# Nanobody mutations at the interface with an SMI1/KNR4 family protein

Target, an SMI1/KNR4 family protein: MTLRYSIELIEEHDAVNFYSIHLSEEELSELERFFEKFPEGSPFDEDVDTIIAWLDKIGETGALERYFRYEGKYGDGVSAIPIETSNLRLYCIRLSDRILIFGNGGVKNCAAWQDSDTLAEYVEMLVDTSRFITSCLANGTLYMVDKEIIGNLNFSRDEKK

Starting nanobody, numbered sequentially along the chain: EVQLVESGGGLVQPGGSLRLSCAASGFTIRYYAMYWVRQAPGKGLEWVSEIGKITNRTKYADSVEGRFTISRDNAKNTLYLQMNSLRPEDTAVYYCAKDPRSGNPRDLDELSRGQGTLVTVSS

Co-folded model of the target and the binder:
Amino acid sequence: MTLRYSIELIEEHDAVNFYSIHLSEEELSELERFFEKFPEGSPFDEDVDTIIAWLDKIGETGALERYFRYEGKYGDGVSAIPIETSNLRLYCIRLSDRILIFGNGGVKNCAAWQDSDTLAEYVEMLVDTSRFITSCLANGTLYMVDKEIIGNLNFSRDEKK
Amino acid sequence: EVQLVESGGGLVQPGGSLRLSCAASGFTIRYYAMYWVRQAPGKGLEWVSEIGKITNRTKYADSVEGRFTISRDNAKNTLYLQMNSLRPEDTAVYYCAKDPRSGNPRDLDELSRGQGTLVTVSS
């Protein structure tokens, strides 16, 4: 089955634009769906507040490389990078100091391997998306101007692996 | 059904203050970018202020920056506009508005907005 999705601008900040994966079947983007899972009054209120504060700082100052965990050779140009708190993880792609693409995320350690399977799917989606975008940037069908991604931001992938 | 109900407008002298409220129903204000826009007599809509849906970032039109403050109370599902140091040119019908969808900036005419509340700044 083919999963269709787009990369959608979600929030403009002075230094960084926040984009998100938006699945065609869903009303909300993946970033919005992440926050919807942790509504006000949940046990994760402090974690959510921390993520929001971090996003505010990034939006004000830039998606600077030092803000993100680097591991090894930065993978194969793949940047499914977590924004972490004590209990939550939110995954994104850092395209530049001025452009982030968010996926989804979830609880780090509350649910065992079932939540790990869910987080793995979110990471795989971002990894595939990063590869698609990297290919399009290399061949010129996408390009970046300041905080914007220019070109066709509609993608599809097979759900079977 | 999405509804937005503005209140708190009225007649005030130059230099005065007013606090506008916008009661939202049919959606959770926490998860949407929210706006104040205004329409002066005989003029088009003017964007005044916004508060971010993902973050608490606020933005203001140059004409009101430093005098107006947007905020929201998620527990009451209510948006506010504190207006200080009011001037005659602030006279307008004020509307709160909800971003109609995720993504790109939209024309002001495409925003879902309430009925408005009249603010008159006059001696």

All structures and binding outcomes described here were predicted by computation, and none was measured experimentally.

## CDR2 and CDR3 around the target's L9–E12 strand

The first candidate carried T55I+P105N. In the starting binder, T55 of CDR2 hydrogen-bonded to target E11 and D56 and lay against H13 and L55, while P105 of CDR3 had no persistent contact. The pair was predicted to destabilize the complex strongly, and no reliable binding pose emerged. Isoleucine lacks threonine's hydroxyl, so lost hydrogen bonding was a plausible cause, although P105N may have contributed.

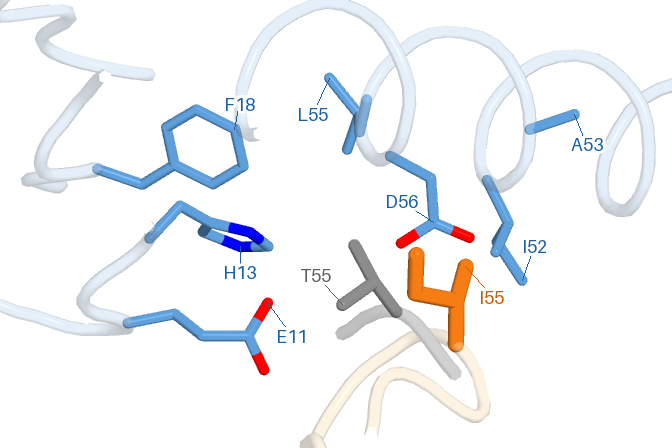
T55I overlaid on the starting pose near target E11, H13 and D56, with the old side chain gray, the new one orange and target residues blue. Each close-up shows one of several predicted models, with close polar atoms joined by dashes; the text counts only contacts that most of the models share.

G103I+N104T changed two CDR3 residues that made no lasting contact with the target. Predicted stability was essentially unchanged, so the starting design remained the current lead. Binder I103 reached target L9, I10 and E11, whereas T104 stayed free. The added packing brought no evident benefit.

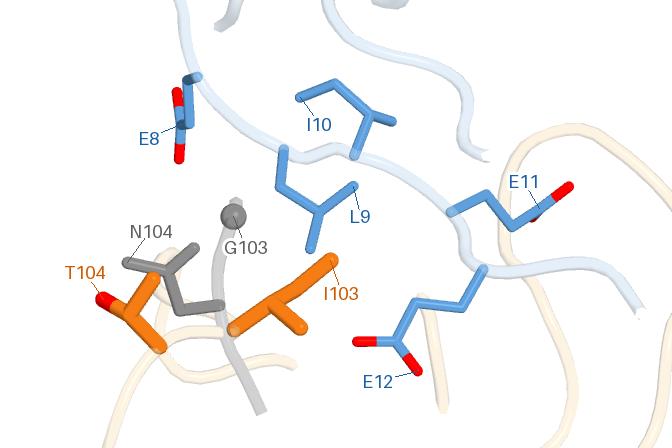
G103I+N104T beside target residues E8 to E12.

In I54F+S102I, the CDR2 mutation replaced an isoleucine that nestled among target I10, E11, L31 and F35 and made a backbone hydrogen bond to E11. Binder S102 in CDR3 had no regular partner. A large destabilization was predicted, with no dependable pose. The phenyl ring may have been a poor fit for this largely hydrophobic pocket between strand and helix.

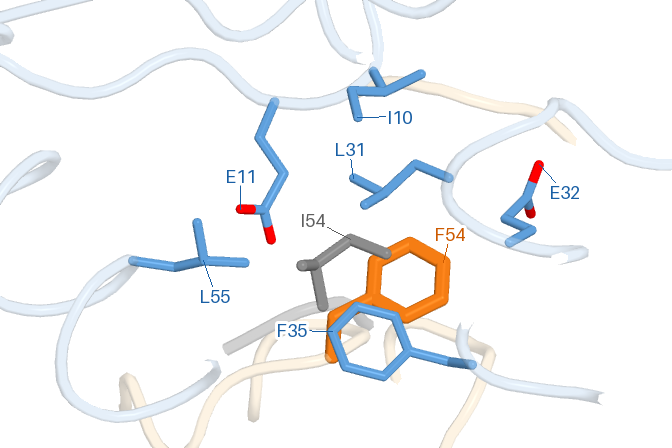
I54F among target I10, E11, L31 and F35.

I54W+T55N altered the same pocket residue together with its neighbor, the binder threonine bonded to target E11 and D56. This candidate was predicted to destabilize the complex severely and could not be placed with confidence. Tryptophan may have overfilled the pocket, and asparagine, though polar, may not have reproduced threonine's geometry.

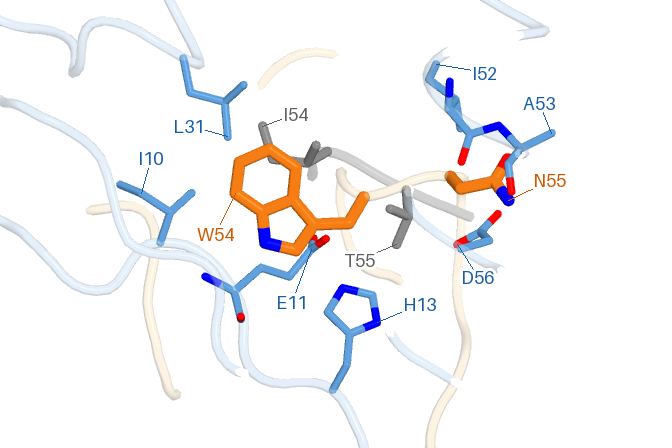
I54W+T55N overlaid on the starting pose near target I10, E11, L31 and D56.

T55Y+G103E put an aromatic ring in place of the threonine between target E11 and D56, and an acid in place of a non-contacting CDR3 glycine. The modelled complex was greatly destabilized, leaving the new contacts uncertain. Tyrosine was possibly too long for the threonine site, and extra negative charge may also have suited this acidic surface poorly.

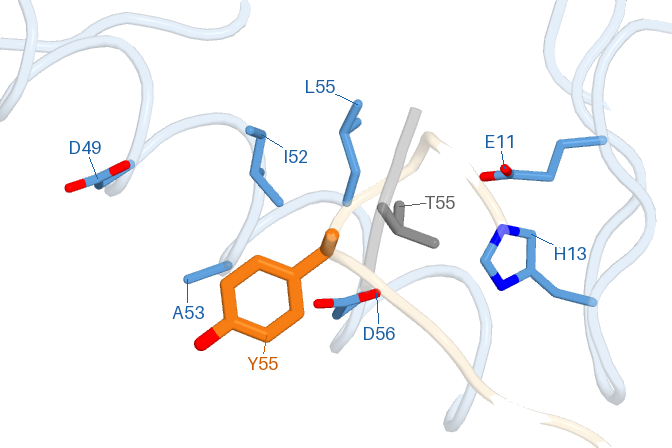
T55Y superimposed on the starting pose near target E11, H13, I52 and D56.

Both mutations in G52S+I54L fell in CDR2, where G52 grazed target E11 and I54 occupied the pocket. Together they were predicted to destabilize the complex sharply, and no clear pose was found. Leucine matches isoleucine in size but branches differently, so the pocket may have been selective for shape. Alternatively, binder position 52 may have had little room for a side chain.

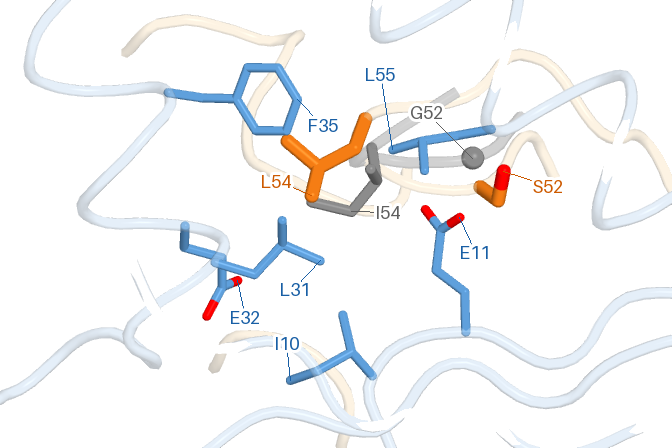
G52S+I54L with target I10, E11, L31 and F35.

N56T+P105L replaced a CDR2 asparagine that only brushed target I52 and D56, along with the non-contacting CDR3 proline. The prediction was a heavily destabilized complex with no trustworthy pose. Those sparse original contacts did not explain the loss. Loop shape might have, since β-branched threonine adopts some turn conformations less readily than asparagine.

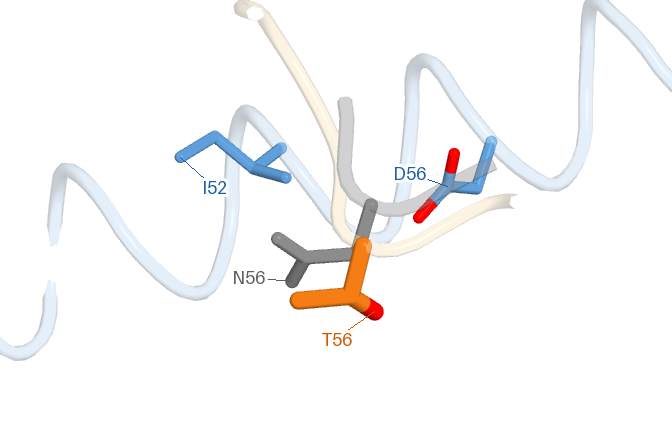
N56T overlaid on the starting pose beside target I52 and D56.

K53Q+I54L combined leucine at the pocket position with a change to the adjacent CDR2 lysine. That lysine rested on target I10, made a backbone hydrogen bond to E11 and formed a salt bridge with E32. Strong destabilization was predicted, and the binding mode was unresolved. Neutral glutamine could not preserve the salt bridge, but I54L, shared with an earlier unfavorable candidate, was an equally plausible cause.

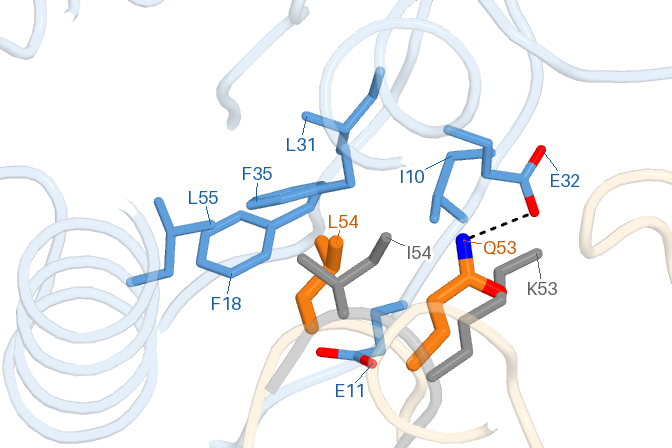
K53Q+I54L near target I10, L31, E32 and F35.

In R57H+P105A, the original CDR2 arginine leaned on target H13, and the CDR3 proline had no steady partner. The mutations were predicted neither to stabilize nor to destabilize the complex appreciably, and they were not retained. Binder H57 kept the contact with target H13, while A105 remained unengaged. Neither the arginine nor the proline therefore appeared essential.

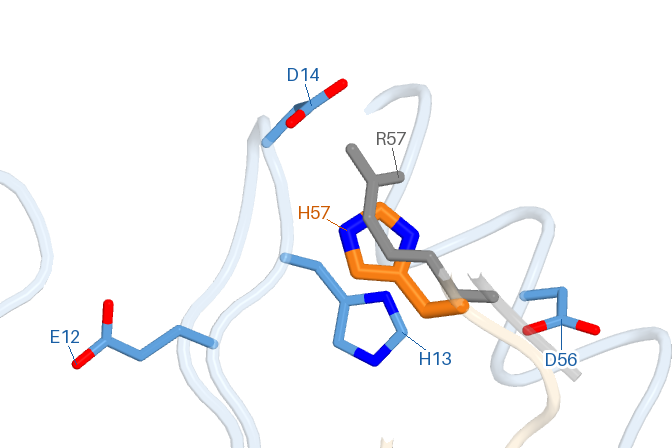
R57H beside target E12, H13 and D14.

## CDR1 and CDR2 along the target's helices and strand

Y31L+I54Y exchanged the CDR1 tyrosine lying on target F35 and E36 for leucine and placed tyrosine at the CDR2 pocket position. This combination was predicted to destabilize the complex greatly, and it gave no credible pose. The result matched the other aromatic substitutions at binder position 54, although removing the ring at 31 may also have mattered.

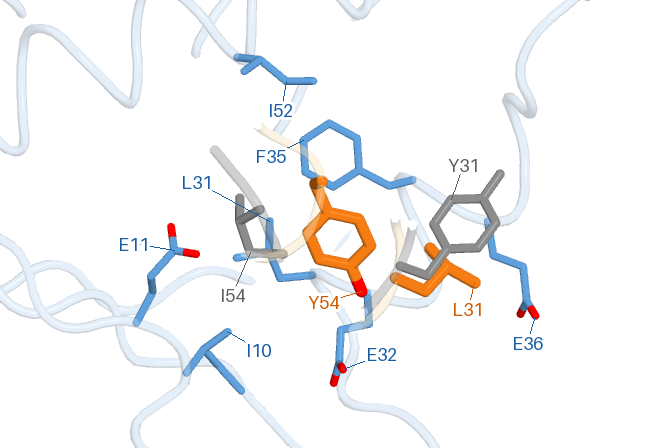
Y31L+I54Y overlaid on the starting pose near target I10, L31, F35 and E36.

Y31F+A33Y removed the hydroxyl from the ring on target F35 and E36 and enlarged a CDR1 alanine that had no sustained contact. The candidate was predicted to stabilize the complex and became the current lead. Binder F31 kept the tyrosine's contacts and added target L28 and E32. Binder Y33 lay against target E11 and hydrogen-bonded to the backbone of E12. Broader packing on the helix, a new anchor on the strand, or both could have accounted for the gain.

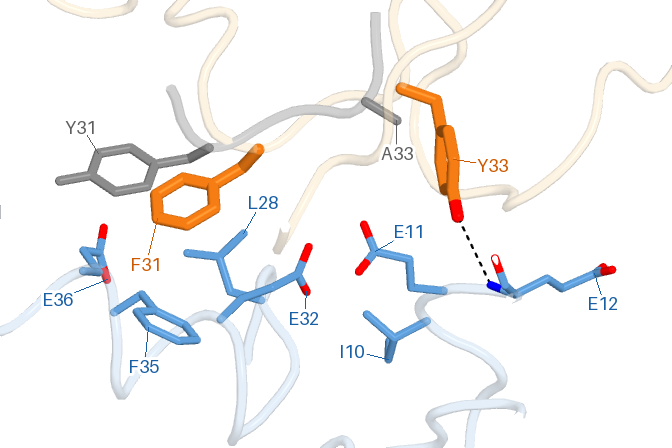
Y31F+A33Y with target E11, E12, L28, E32, F35 and E36.

On this background, I29F+R57P changed a non-contacting CDR1 residue and the CDR2 arginine resting on target H13. Further stabilization was predicted, and both mutations joined the current lead. Binder F29 made no consistent contact, but P57 fitted against target E11 and H13. Nearby, binder T55 traded its packing against target H13 for a hydrogen bond, and binder K59 gained a salt bridge with target E12. Proline may have held CDR2 in a favorable shape, though an indirect effect of F29 could not be excluded.

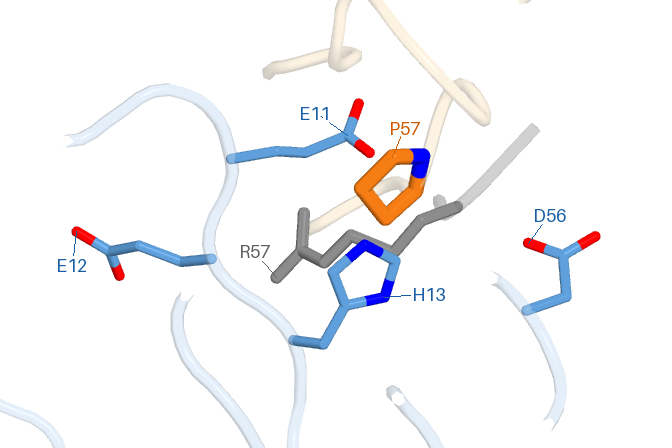
R57P beside target E11, E12 and H13.

T55R+N56Y enlarged adjacent CDR2 residues that, in the current lead, both made backbone hydrogen bonds to target E11. The threonine also bonded to target E11 and H13 and sat against I52, L55 and D56. The complex was predicted to be much less stable, with no well-defined pose. The bulky side chains probably disrupted the loop's close approach to the strand.

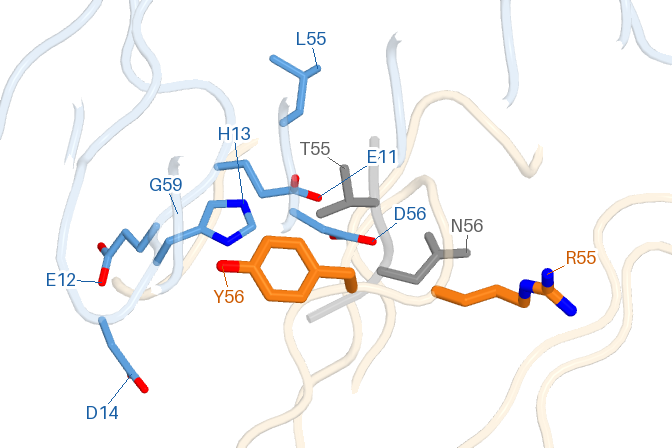
T55R+N56Y overlaid on the current lead's pose near target E11, H13, L55 and D56.

F31D+Y33F altered the binder ring covering target L28, E32, F35 and E36, as well as the tyrosine bonded to the target's E12 backbone. A major destabilization was predicted, and the binder's placement became uncertain. Aspartate would have sacrificed aromatic packing and brought negative charge near two target glutamates, while phenylalanine lacked the hydrogen-bonding hydroxyl.

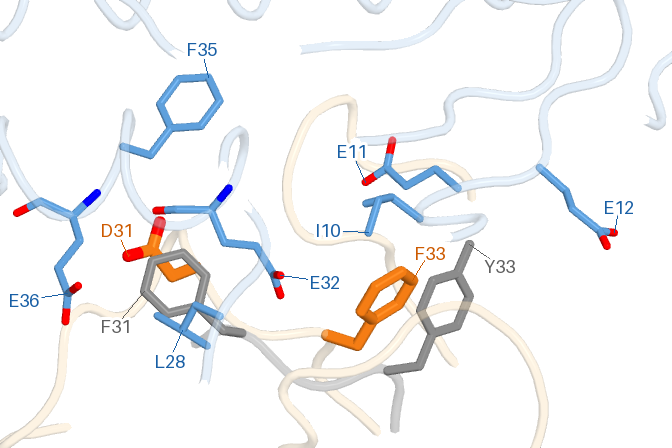
F31D+Y33F near target E12, L28, E32, F35 and E36.

## The rim near target E27 and the adjoining strand

Y32S+Y33F replaced neighboring CDR1 tyrosines that hydrogen-bonded to target E27 and the E12 backbone, respectively. These mutations were predicted to destabilize the complex strongly. Binder S32 had no lasting contact, and F33 only skimmed target I10. The loss of packing against target E11 suggested that the Y33 hydroxyl had helped seat its ring, but Y33F was never tested alone.

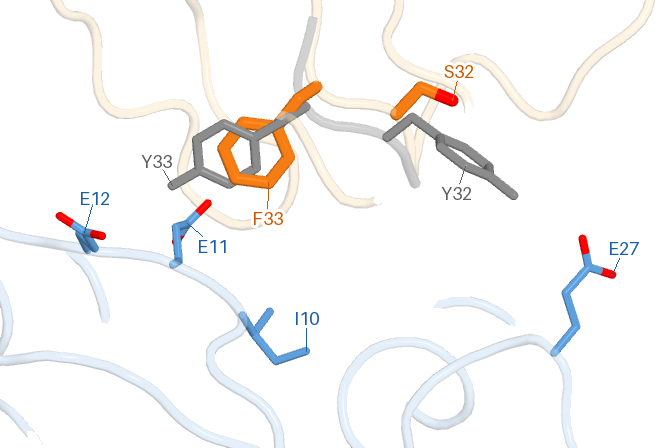
Y32S+Y33F with target I10, E11, E12 and E27.

G52V+R101D changed the CDR2 glycine bordering target E11 and a CDR3 arginine that bonded to the target's E27 backbone and formed a salt bridge with E32. Predicted stability fell steeply, and no convincing pose remained. Charge reversal would have turned attraction to target E32 into repulsion, and valine may have crowded the strand.

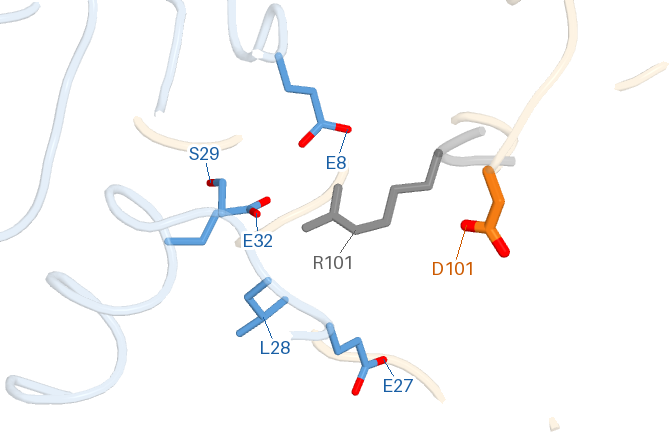
R101D near target E27, L28, S29 and E32.

Y32M+G52A replaced the binder tyrosine bonded to target E27 and added a methyl group to the glycine beside target E11. The candidate was predicted to destabilize the complex, though less severely than the preceding one. Binder M32 made no stable contact, while A52 pressed against target E11. Losing the tyrosine or crowding CDR2 may have outweighed that added packing.

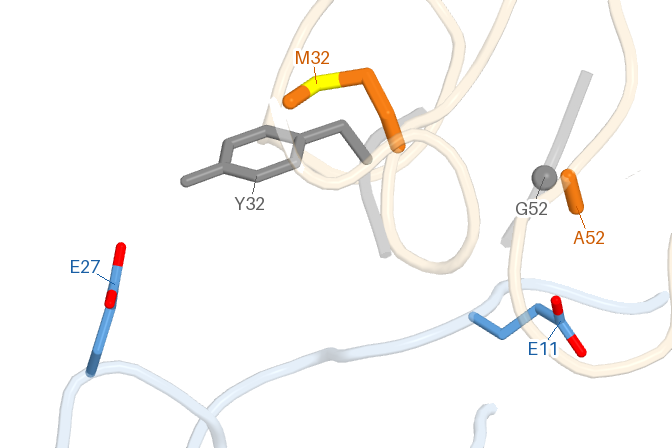
Y32M+G52A with target E11 and E27.

N56G+S102P removed the side chain of the CDR2 asparagine whose backbone bonded to target E11 and put proline at an unengaged CDR3 position. The pair was predicted to stabilize the complex and was carried into the current lead. Binder G56 only grazed target E11, but P102 settled onto target L9 and I10, and binder T55 regained its packing against target H13. The bond from binder Y32 to target E27 disappeared, suggesting that it was dispensable. Proline may have supplied hydrophobic contact and rigidity, while glycine may have eased the CDR2 turn.

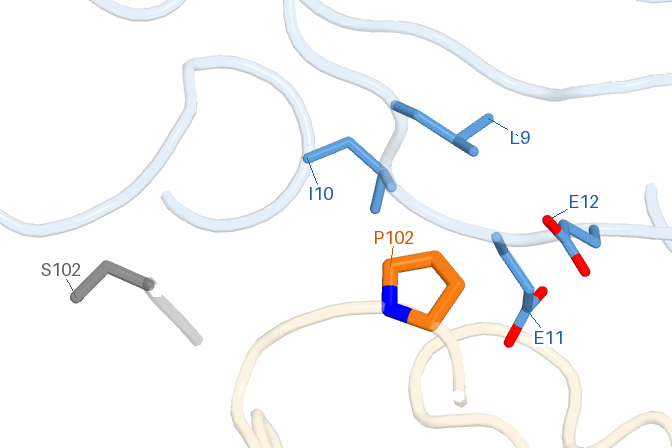
S102P near target L9, I10, E11 and E12, with the earlier binder overlaid on the new pose.

## The complete interface

The best design overall carried I29F+Y31F+A33Y+N56G+R57P+S102P. Its complex was predicted to be far more stable than the starting one, and its interface was modelled with confidence.

Final sequence: EVQLVESGGGLVQPGGSLRLSCAASGFTFRFYYMYWVRQAPGKGLEWVSEIGKITGPTKYADSVEGRFTISRDNAKNTLYLQMNSLRPEDTAVYYCAKDPRPGNPRDLDELSRGQGTLVTVSS

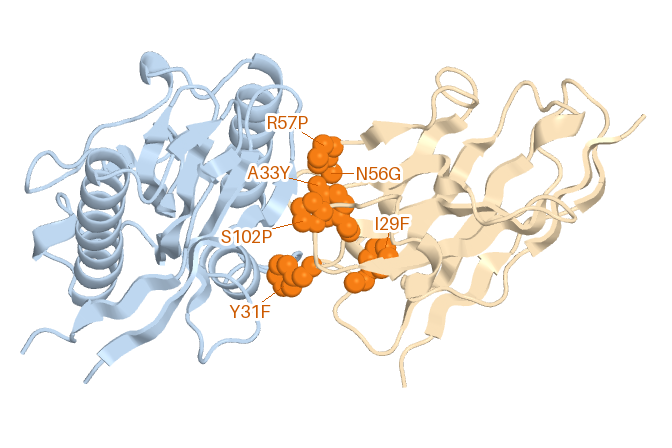
The whole final complex, with the target pale blue, the binder pale orange and side chains that differ from the start shown as orange spheres.

The predictions favored a binder whose CDR2 residues K53, I54 and T55 made backbone hydrogen bonds to target E11. Their side chains supplied a positive charge for target E32, a compact branched hydrophobe for the pocket of target I10, L31 and F35, and a small hydroxyl-bearing group for target E11 and H13.

Around this core, the favored binder had phenylalanine at 31 against the helix bearing target F35, tyrosine at 33 reaching the target's E12 backbone, and lysine at 59 pairing with that glutamate. Prolines at 57 and 102 lay near either end of the strand, with glycine at 56 in the CDR2 turn. Because mutations came in pairs, their individual contributions remained inferences.

The predictions disfavored every candidate that replaced binder I54 or T55, added a side chain at G52, or removed the ring at 31 or 32 or the hydroxyl of Y33. They also argued against giving up the positive charges of binder K53 and R101, or placing acidic residues opposite target E32 and E36.